The starting design is a nanobody that rests mostly on its CDR3 loop against the target, a bacterial HPr-rel-A system PqqD family protein. All structures and binding outcomes here come from computer prediction, with nothing measured at the bench.

Target sequence: MNDLLKTEITLTESGFLFDHTTGLTYSLNPTGRFIFRQLQDGKDAAGILKEIVDEFLVDEDTARKDLDDYFRQLKEMGLIDK

Starting nanobody: QVQLVESGGGLVQAGGSLRLSCTASGRTSILGKFAWFRQAPGKEREFLATVNWDDGSTYYMDSVKGRFTISRDKGKNTVYLQMDSLKPEDTAVYYCTAETRGRYSISYWGQGTQVTVSS

In silico complex, binder last:
Amino acid sequence: MNDLLKTEITLTESGFLFDHTTGLTYSLNPTGRFIFRQLQDGKDAAGILKEIVDEFLVDEDTARKDLDDYFRQLKEMGLIDK
Amino acid sequence: QVQLVESGGGLVQAGGSLRLSCTASGRTSILGKFAWFRQAPGKEREFLATVNWDDGSTYYMDSVKGRFTISRDKGKNTVYLQMDSLKPEDTAVYYCTAETRGRYSISYWGQGTQVTVSS
Repeated sequence: MNDLLKTEITLTESGFLFDHTTGLTYSLNPTGRFIFRQLQDGKDAAGILKEIVDEFLVDEDTARKDLDDYFRQLKEMGLIDK
Repeated sequence: QVQLVESGGGLVQAGGSLRLSCTASGRTSILGKFAWFRQAPGKEREFLATVNWDDGSTYYMDSVKGRFTISRDKGKNTVYLQMDSLKPEDTAVYYCTAETRGRYSISYWGQGTQVTVSS
């Protein structure tokens, strides 16, 4: 389990994300799902950034800004610690 | 953190009407779009309608267009689904969703409200 993720979170193949601690349900869009799976695989932010650039053919600066925003959202939802 | 609570479901006769409400609480400023979905027993969830939180623009699936109306009240952080001319096939659990802004949007889901339309 990635140290950033809470252990009580389930992500389904269809993109549903369930926080067992709060009982709240979320869904992720396909690109957000791709990133979340990298977190589950234990990658850090730098590794995830590389995967985004390779997978989506997006420039690094754009990918970095978008990834920072995504992590901020996950933190605000209580799905990651930092 | 955002919570969505649906209400207004119930039992109604075919041809009748119901108004569903979905109230958002918490850090609602990050939300840009609301939608309604439904799921009948044994079926896949079905998207019905969406409203843009900022400009109020709407979109409807053909199956409900003309019968259902989605609207919002920014002052109450609430989205409505007015359902008219209800049919037995509208029987389902209705879910409110709210989508965050940005490229990697995240949608919050309510716990649902049951609508049962009797023939």

Residues are numbered sequentially along each chain, without an antibody numbering scheme. The binder's S107 and framework W109 pair backbone to backbone with a target strand at S27 and T25, and W109 also lies against the target's F16 and Y26. In CDR3, Y104 nestles among target helices, I106 and Y108 cover a hydrophobic patch around Y26 and M77, and R103 forms a salt bridge with D66.

Each candidate is built on, and compared with, the best design so far, called the template.

## Aspartate at 105

Does S105→D loosen the binder's hold? Yes, the predicted hold is weaker. This CDR3 serine only grazes the target's S27, L28 and N29, yet with aspartate no reliable pose emerges. A negative charge may be hard to accommodate so near the paired strands.

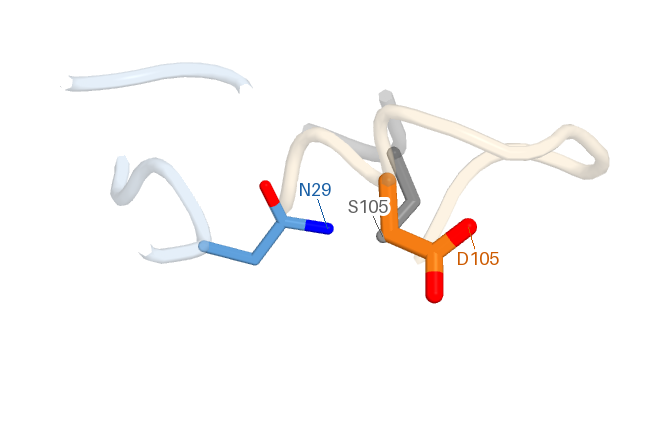
S105→D beside the target's N29, with the old side chain gray, the new one orange and target residues blue. Throughout, dashed lines are the polar contacts of just the one model drawn; the text goes by what most predictions agree on, which may be fewer bonds.

## Positions 100, 101 and 104

Would T100→H, R101→K and Y104→F make a stronger or a weaker candidate? Weaker, the prediction suggests. In the template, T100 hydrogen-bonds to the target's Q73, R101 is peripheral, and Y104 sits against T31, G32, I35, D66 and Y70. The candidate has no dependable pose, and the blame cannot be divided among its substitutions.

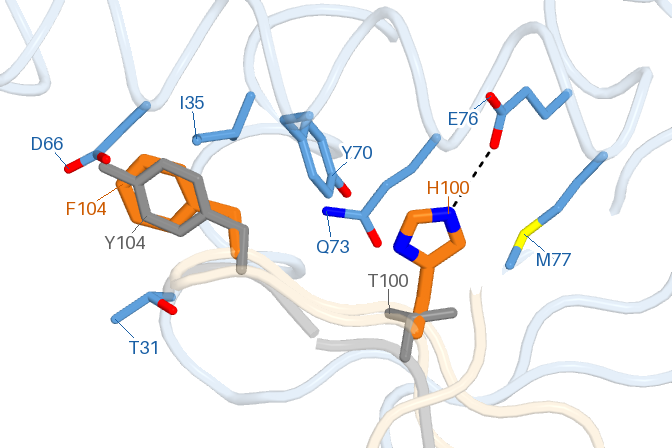
Y104→F and T100→H, with target residues including I35, D66, Y70 and Q73.

## Phenylalanine at 108

How would a binder carrying Y108→F fare? Likely on par with the template, which stays. Both rings rest on the target's Y26 and M77, so the tyrosine hydroxyl appears dispensable.

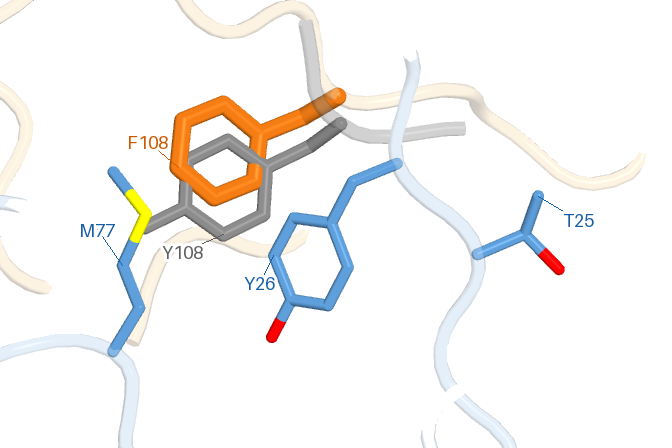
Y108→F beside the target's T25, Y26 and M77.

## Tryptophan at 106

Does I106→W reduce the grip on the target? Yes, it is predicted to. The isoleucine fits among the target's Y26, L28, Y70, Q73 and M77, whereas the tryptophan candidate cannot be placed with confidence. This largely hydrophobic pocket probably selects for shape, and an indole is a very different shape.

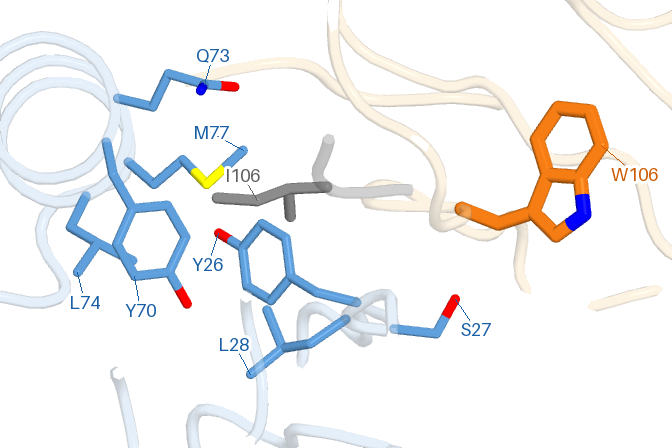
I106→W laid onto the template's pose, among target residues including Y26, L28, Y70 and M77.

## Glutamate at 107

Is the S107→E candidate stronger or weaker? Weaker, by prediction, and its pose is uncertain. The serine bonds to the target's S27 through its backbone, which glutamate could also do in principle. The trouble may therefore be the added charge or length.

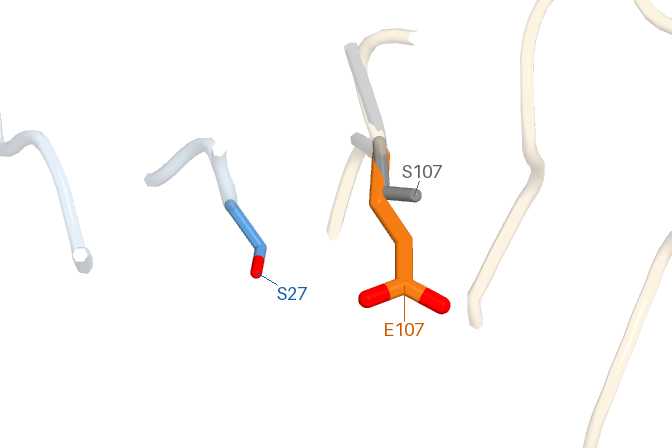
S107→E next to the target's S27.

## Lysine at 103

How does R103→K compare with the template? It is expected to bind better, and it becomes the new template. Lysine keeps the backbone hydrogen bond to the target's N29 and still lies against D66, although the salt bridge disappears. The contacts do not explain the gain.

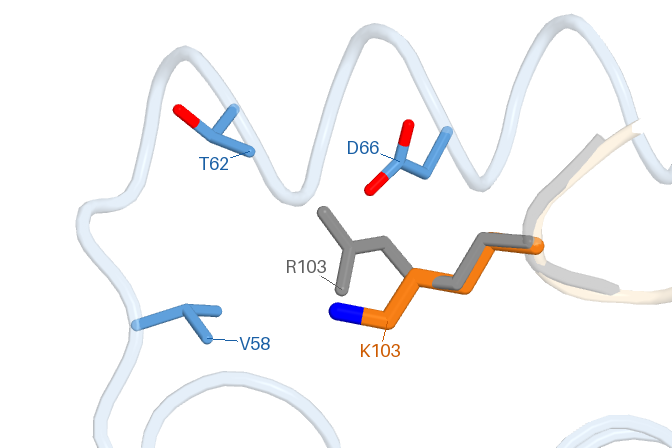
R103→K near the target's V58, T62 and D66.

## Positions 32, 101 and 103

Do G32→A, R101→K and K103→R weaken the hold? No, the predicted hold is about the same, so the template stays. The binder's position 32, in CDR1, makes no lasting contact, and 101 only brushes the target's Q73. Arginine restores the salt bridge to D66, with no net benefit to this combination.

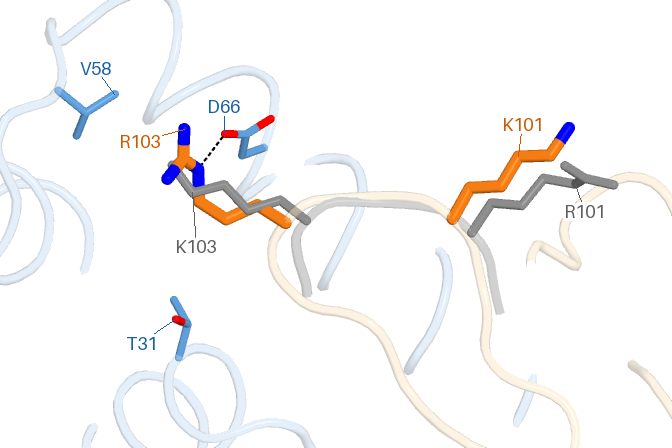
K103→R and R101→K, with the target's T31, V58 and D66.

## Arginine at 104

Would Y104→R give a stronger or a weaker binder? A much weaker one, according to the prediction, with no trustworthy pose. Tyrosine occupies the hollow lined by the target's T31, G32, I35, D66 and Y70. Even with D66 nearby, arginine would likely push a charge into mostly nonpolar surroundings.

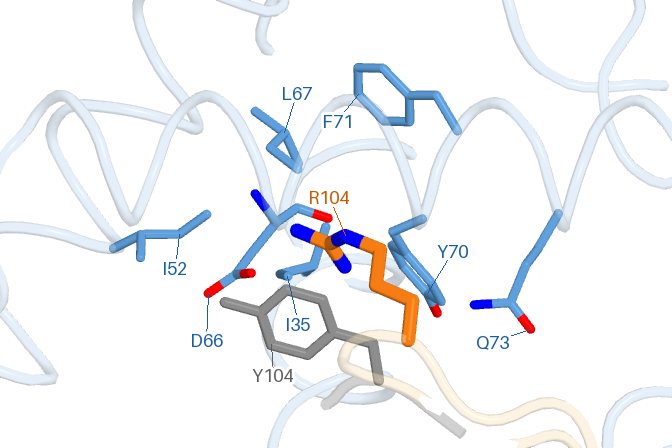
Y104→R laid onto the template's pose, among target residues including I35, D66, L67 and Y70.

## Glutamine at 103

How would the binder fare with K103→Q? Likely worse than the template. Lysine lies against the target's D66, while the neutral glutamine leaves the pose unresolved. A positive charge seems useful beside this acidic residue, even without a direct salt bridge.

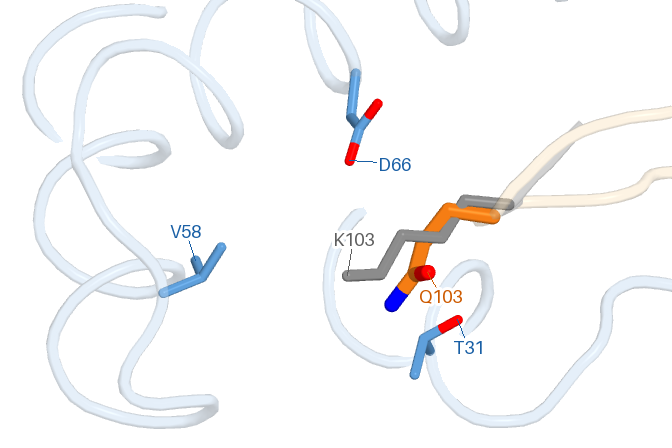
K103→Q near the target's T31, V58 and D66.

## Methionine at 108

Does Y108→M cost the binder any grip? No, the modelled hold becomes firmer, and this is the new template. Methionine meets the same target residues, Y26 and M77, and may settle against them more easily than a rigid ring. Nearby, the backbone hydrogen bond to the target's Q73 passes from the binder's Y104 to R101.

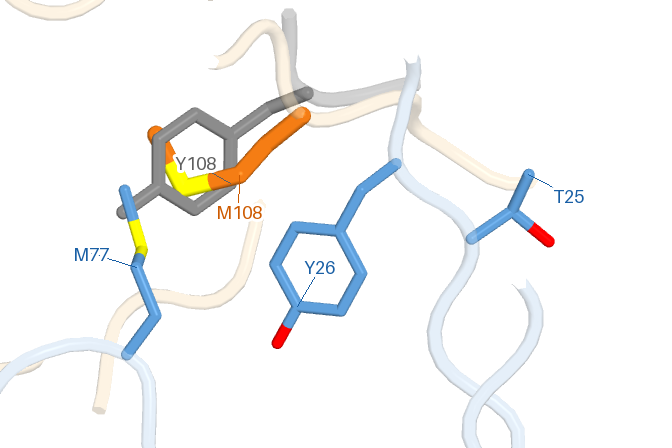
Y108→M beside the target's T25, Y26 and M77.

## Positions 101 and 108

Do R101→K and M108→I make a stronger or a weaker candidate? Stronger, the prediction says, and both are carried forward. Lysine keeps the backbone bond to the target's Q73, and isoleucine keeps Y26 and M77, though the binder's I106 loses touch with M77. Isoleucine's branched shape suits strand-like backbone, which may help, but neither substitution is isolated.

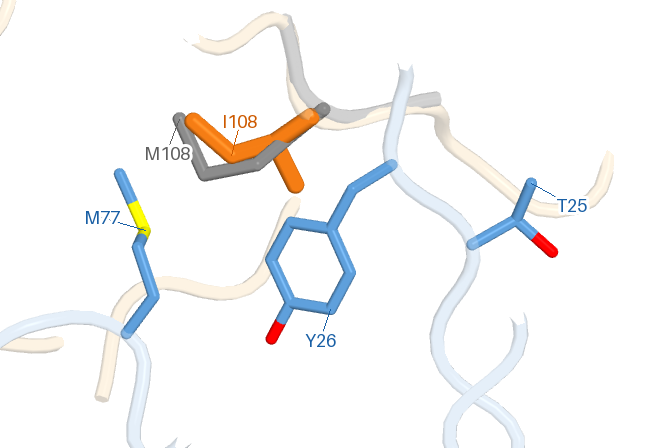
M108→I beside the target's T25, Y26 and M77.

## Asparagine at 107

Where would S107→N leave the binder? Likely level with the template, which is retained. Asparagine preserves the backbone pairing with the target's S27 and adds some packing against it. Unlike glutamate, this shorter, neutral side chain appears tolerated.

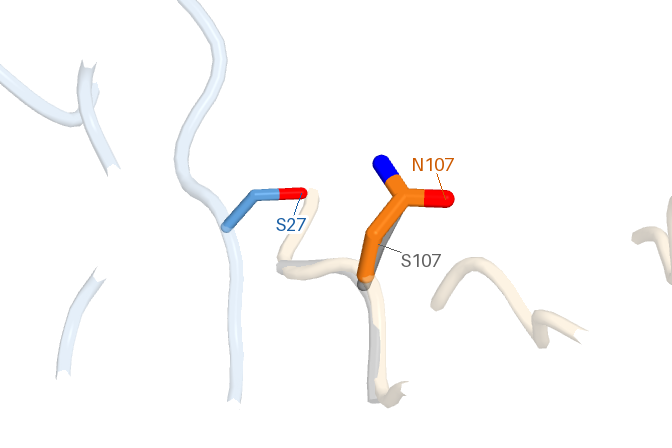
S107→N next to the target's S27.

## Positions 32, 102 and 108

Do G32→L, G102→R and I108→Y reduce the hold? Yes, the predicted loss is large. The binder's L32 stays clear of the target, and Y108 still meets Y26 and M77. Where glycine hardly made contact, R102 gains a salt bridge with the target's D69 but also approaches the positive R72. Repulsion, lost loop flexibility or the returning ring could each contribute.

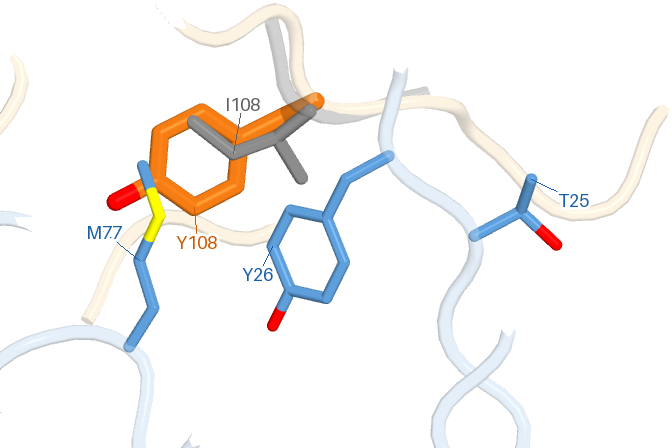
I108→Y beside the target's T25, Y26 and M77.

## Positions 103, 104 and 107

Would K103→R, Y104→P and S107→N strengthen or weaken the candidate? They are predicted to strengthen it, and all three enter the template. R103 forms a salt bridge with the target's D66, and its backbone bond moves from N29 to D69. P104 gives up D66 but keeps T31, G32, I35 and Y70, and its backbone bonds to Q73. N107 stays paired with S27.

Proline may brace the loop while supplying a compact nonpolar surface. Asparagine alone made little difference, which points toward 103 and 104 without separating them.

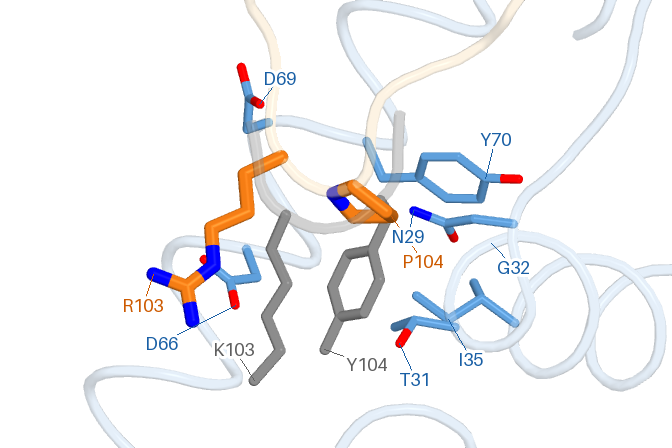
Y104→P and K103→R, with target residues including T31, I35, D66, D69 and Y70.

## Positions 30, 102 and 103

How does a binder with I30→L, G102→A and R103→K fare? Likely worse than the template. In CDR1, I30 lies against the target's E76 and M77, whereas leucine reaches only E76. A102 gains contact with Q73, but K103 loses the bonds to D66 and D69, and the binder's P104 slips off the target's G32 and I35. Lysine helped earlier, so its value may depend on the surrounding loop.

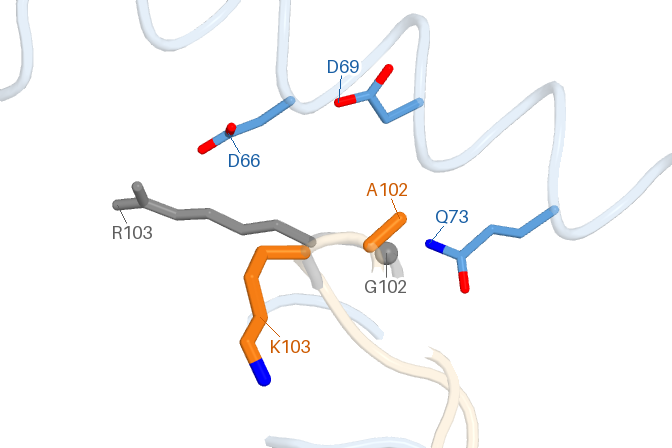
R103→K and G102→A near the target's D66, D69 and Q73.

## Positions 104, 105 and 107

Do P104→Y, S105→A and N107→S loosen the hold? Yes, the computed hold is reduced. Tyrosine regains the target's D66 but lacks proline's backbone bond to Q73, and the binder's R103 switches from D69 back to N29. Position 105 remains marginal, and 107 stays paired with S27. This fits a useful role for proline, though the alanine could also matter.

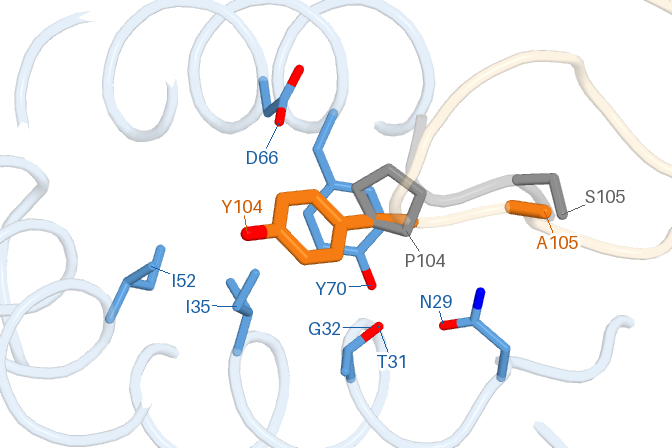
P104→Y and S105→A, with target residues including N29, I35, D66 and Y70.

## Positions 30 and 103

Is a candidate with I30→R and R103→E stronger or weaker? Weaker, as modelled. R30 trades isoleucine's packing on the target's E76 and M77 for salt bridges to D69 and E76, while coming close to R72. E103 loses the bonds to D66 and D69 and brings a negative charge toward them. Either repulsion might outweigh the new salt bridges.

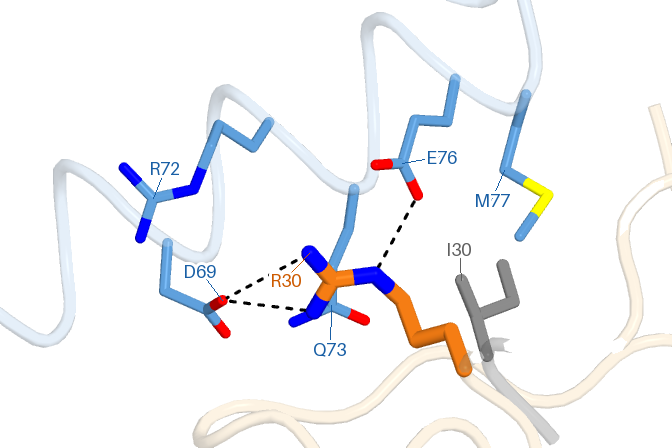
I30→R among the target's D69, R72, Q73, E76 and M77.

## Positions 100 and 108

How would T100→Q with I108→Y compare? Likely far worse than the template, and no convincing pose is found. Glutamine's extra length may spoil the hydrogen bond that threonine makes to the target's Q73. Tyrosine also replaces isoleucine on Y26 and M77, but earlier designs dock with that ring, so it may not be the whole explanation.

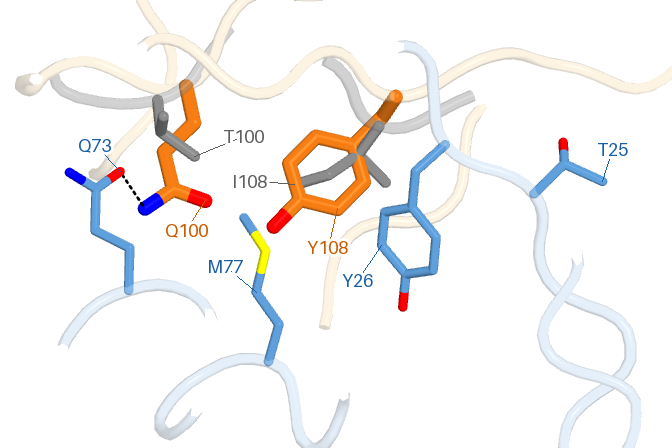
I108→Y and T100→Q, with the target's T25, Y26, Q73 and M77.

## Positions 100, 106 and 108

Do T100→N, I106→L and I108→V weaken the grip? Yes, the predicted drop is large, and the pose becomes unreliable. These conservative-looking substitutions alter the hydrogen-bond partner of the target's Q73, the branching inside the Y26, L28 and Y70 pocket, and the cover over M77 all at once. Their separate effects are unknown.

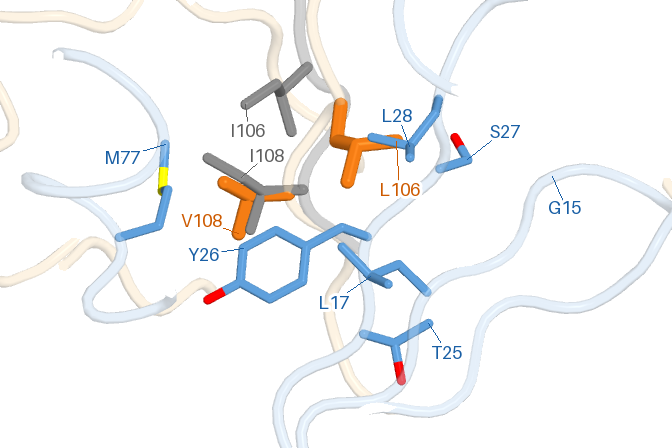
I106→L and I108→V laid onto the template's pose, with target residues including Y26, L28 and M77.

## The resulting design

The best design is the template formed by K103→R, Y104→P and S107→N. Its net differences from the start are R101→K, Y104→P, S107→N and Y108→I. It is predicted to bind far better than the starting nanobody, with a confidently modelled interface.

Final sequence: QVQLVESGGGLVQAGGSLRLSCTASGRTSILGKFAWFRQAPGKEREFLATVNWDDGSTYYMDSVKGRFTISRDKGKNTVYLQMDSLKPEDTAVYYCTAETKGRPSINIWGQGTQVTVSS

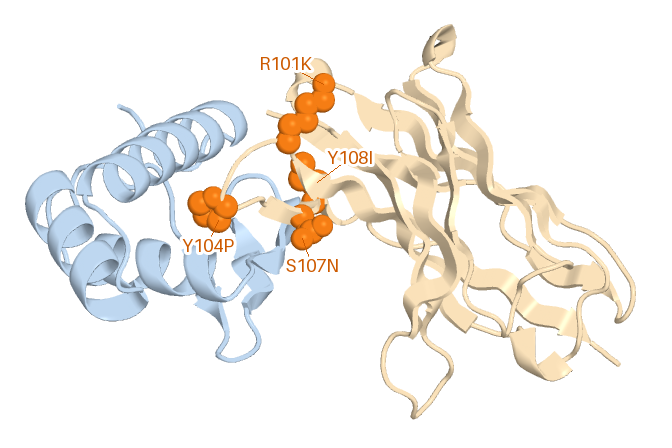
The final complex, with the target pale blue, the binder pale orange and side chains that differ from the start as orange spheres.

## What this target wants

The predictions favor a binder that pairs with the target's strand at T25 and S27. Serine or asparagine serves at binder position 107, and W109, never varied here, packs against the target's F16 and Y26.

Beside that strand, they favor shaped hydrophobic contacts. Isoleucine at 106 fills the pocket by the target's Y26, L28 and Y70, while methionine or isoleucine at 108 covers Y26 and M77 in better-rated designs than tyrosine does. Position 104 suits a ring against the target's I35 and Y70, with proline in the best design.

Along the target's acidic helix, the preference is for a positive residue at 103 near D66, arginine when proline follows it. T100 is worth keeping for its bond to the target's Q73, and I30 for its packing on E76 and M77, although both were replaced only in combinations.

The predictions argue against acidic residues at 105 and 107, glutamine at 103, arginine at 104 and tryptophan at 106. Combinations that put glutamate at 103, or a new arginine near the target's R72, also lose ground, so an added salt bridge is no guarantee of better predicted binding.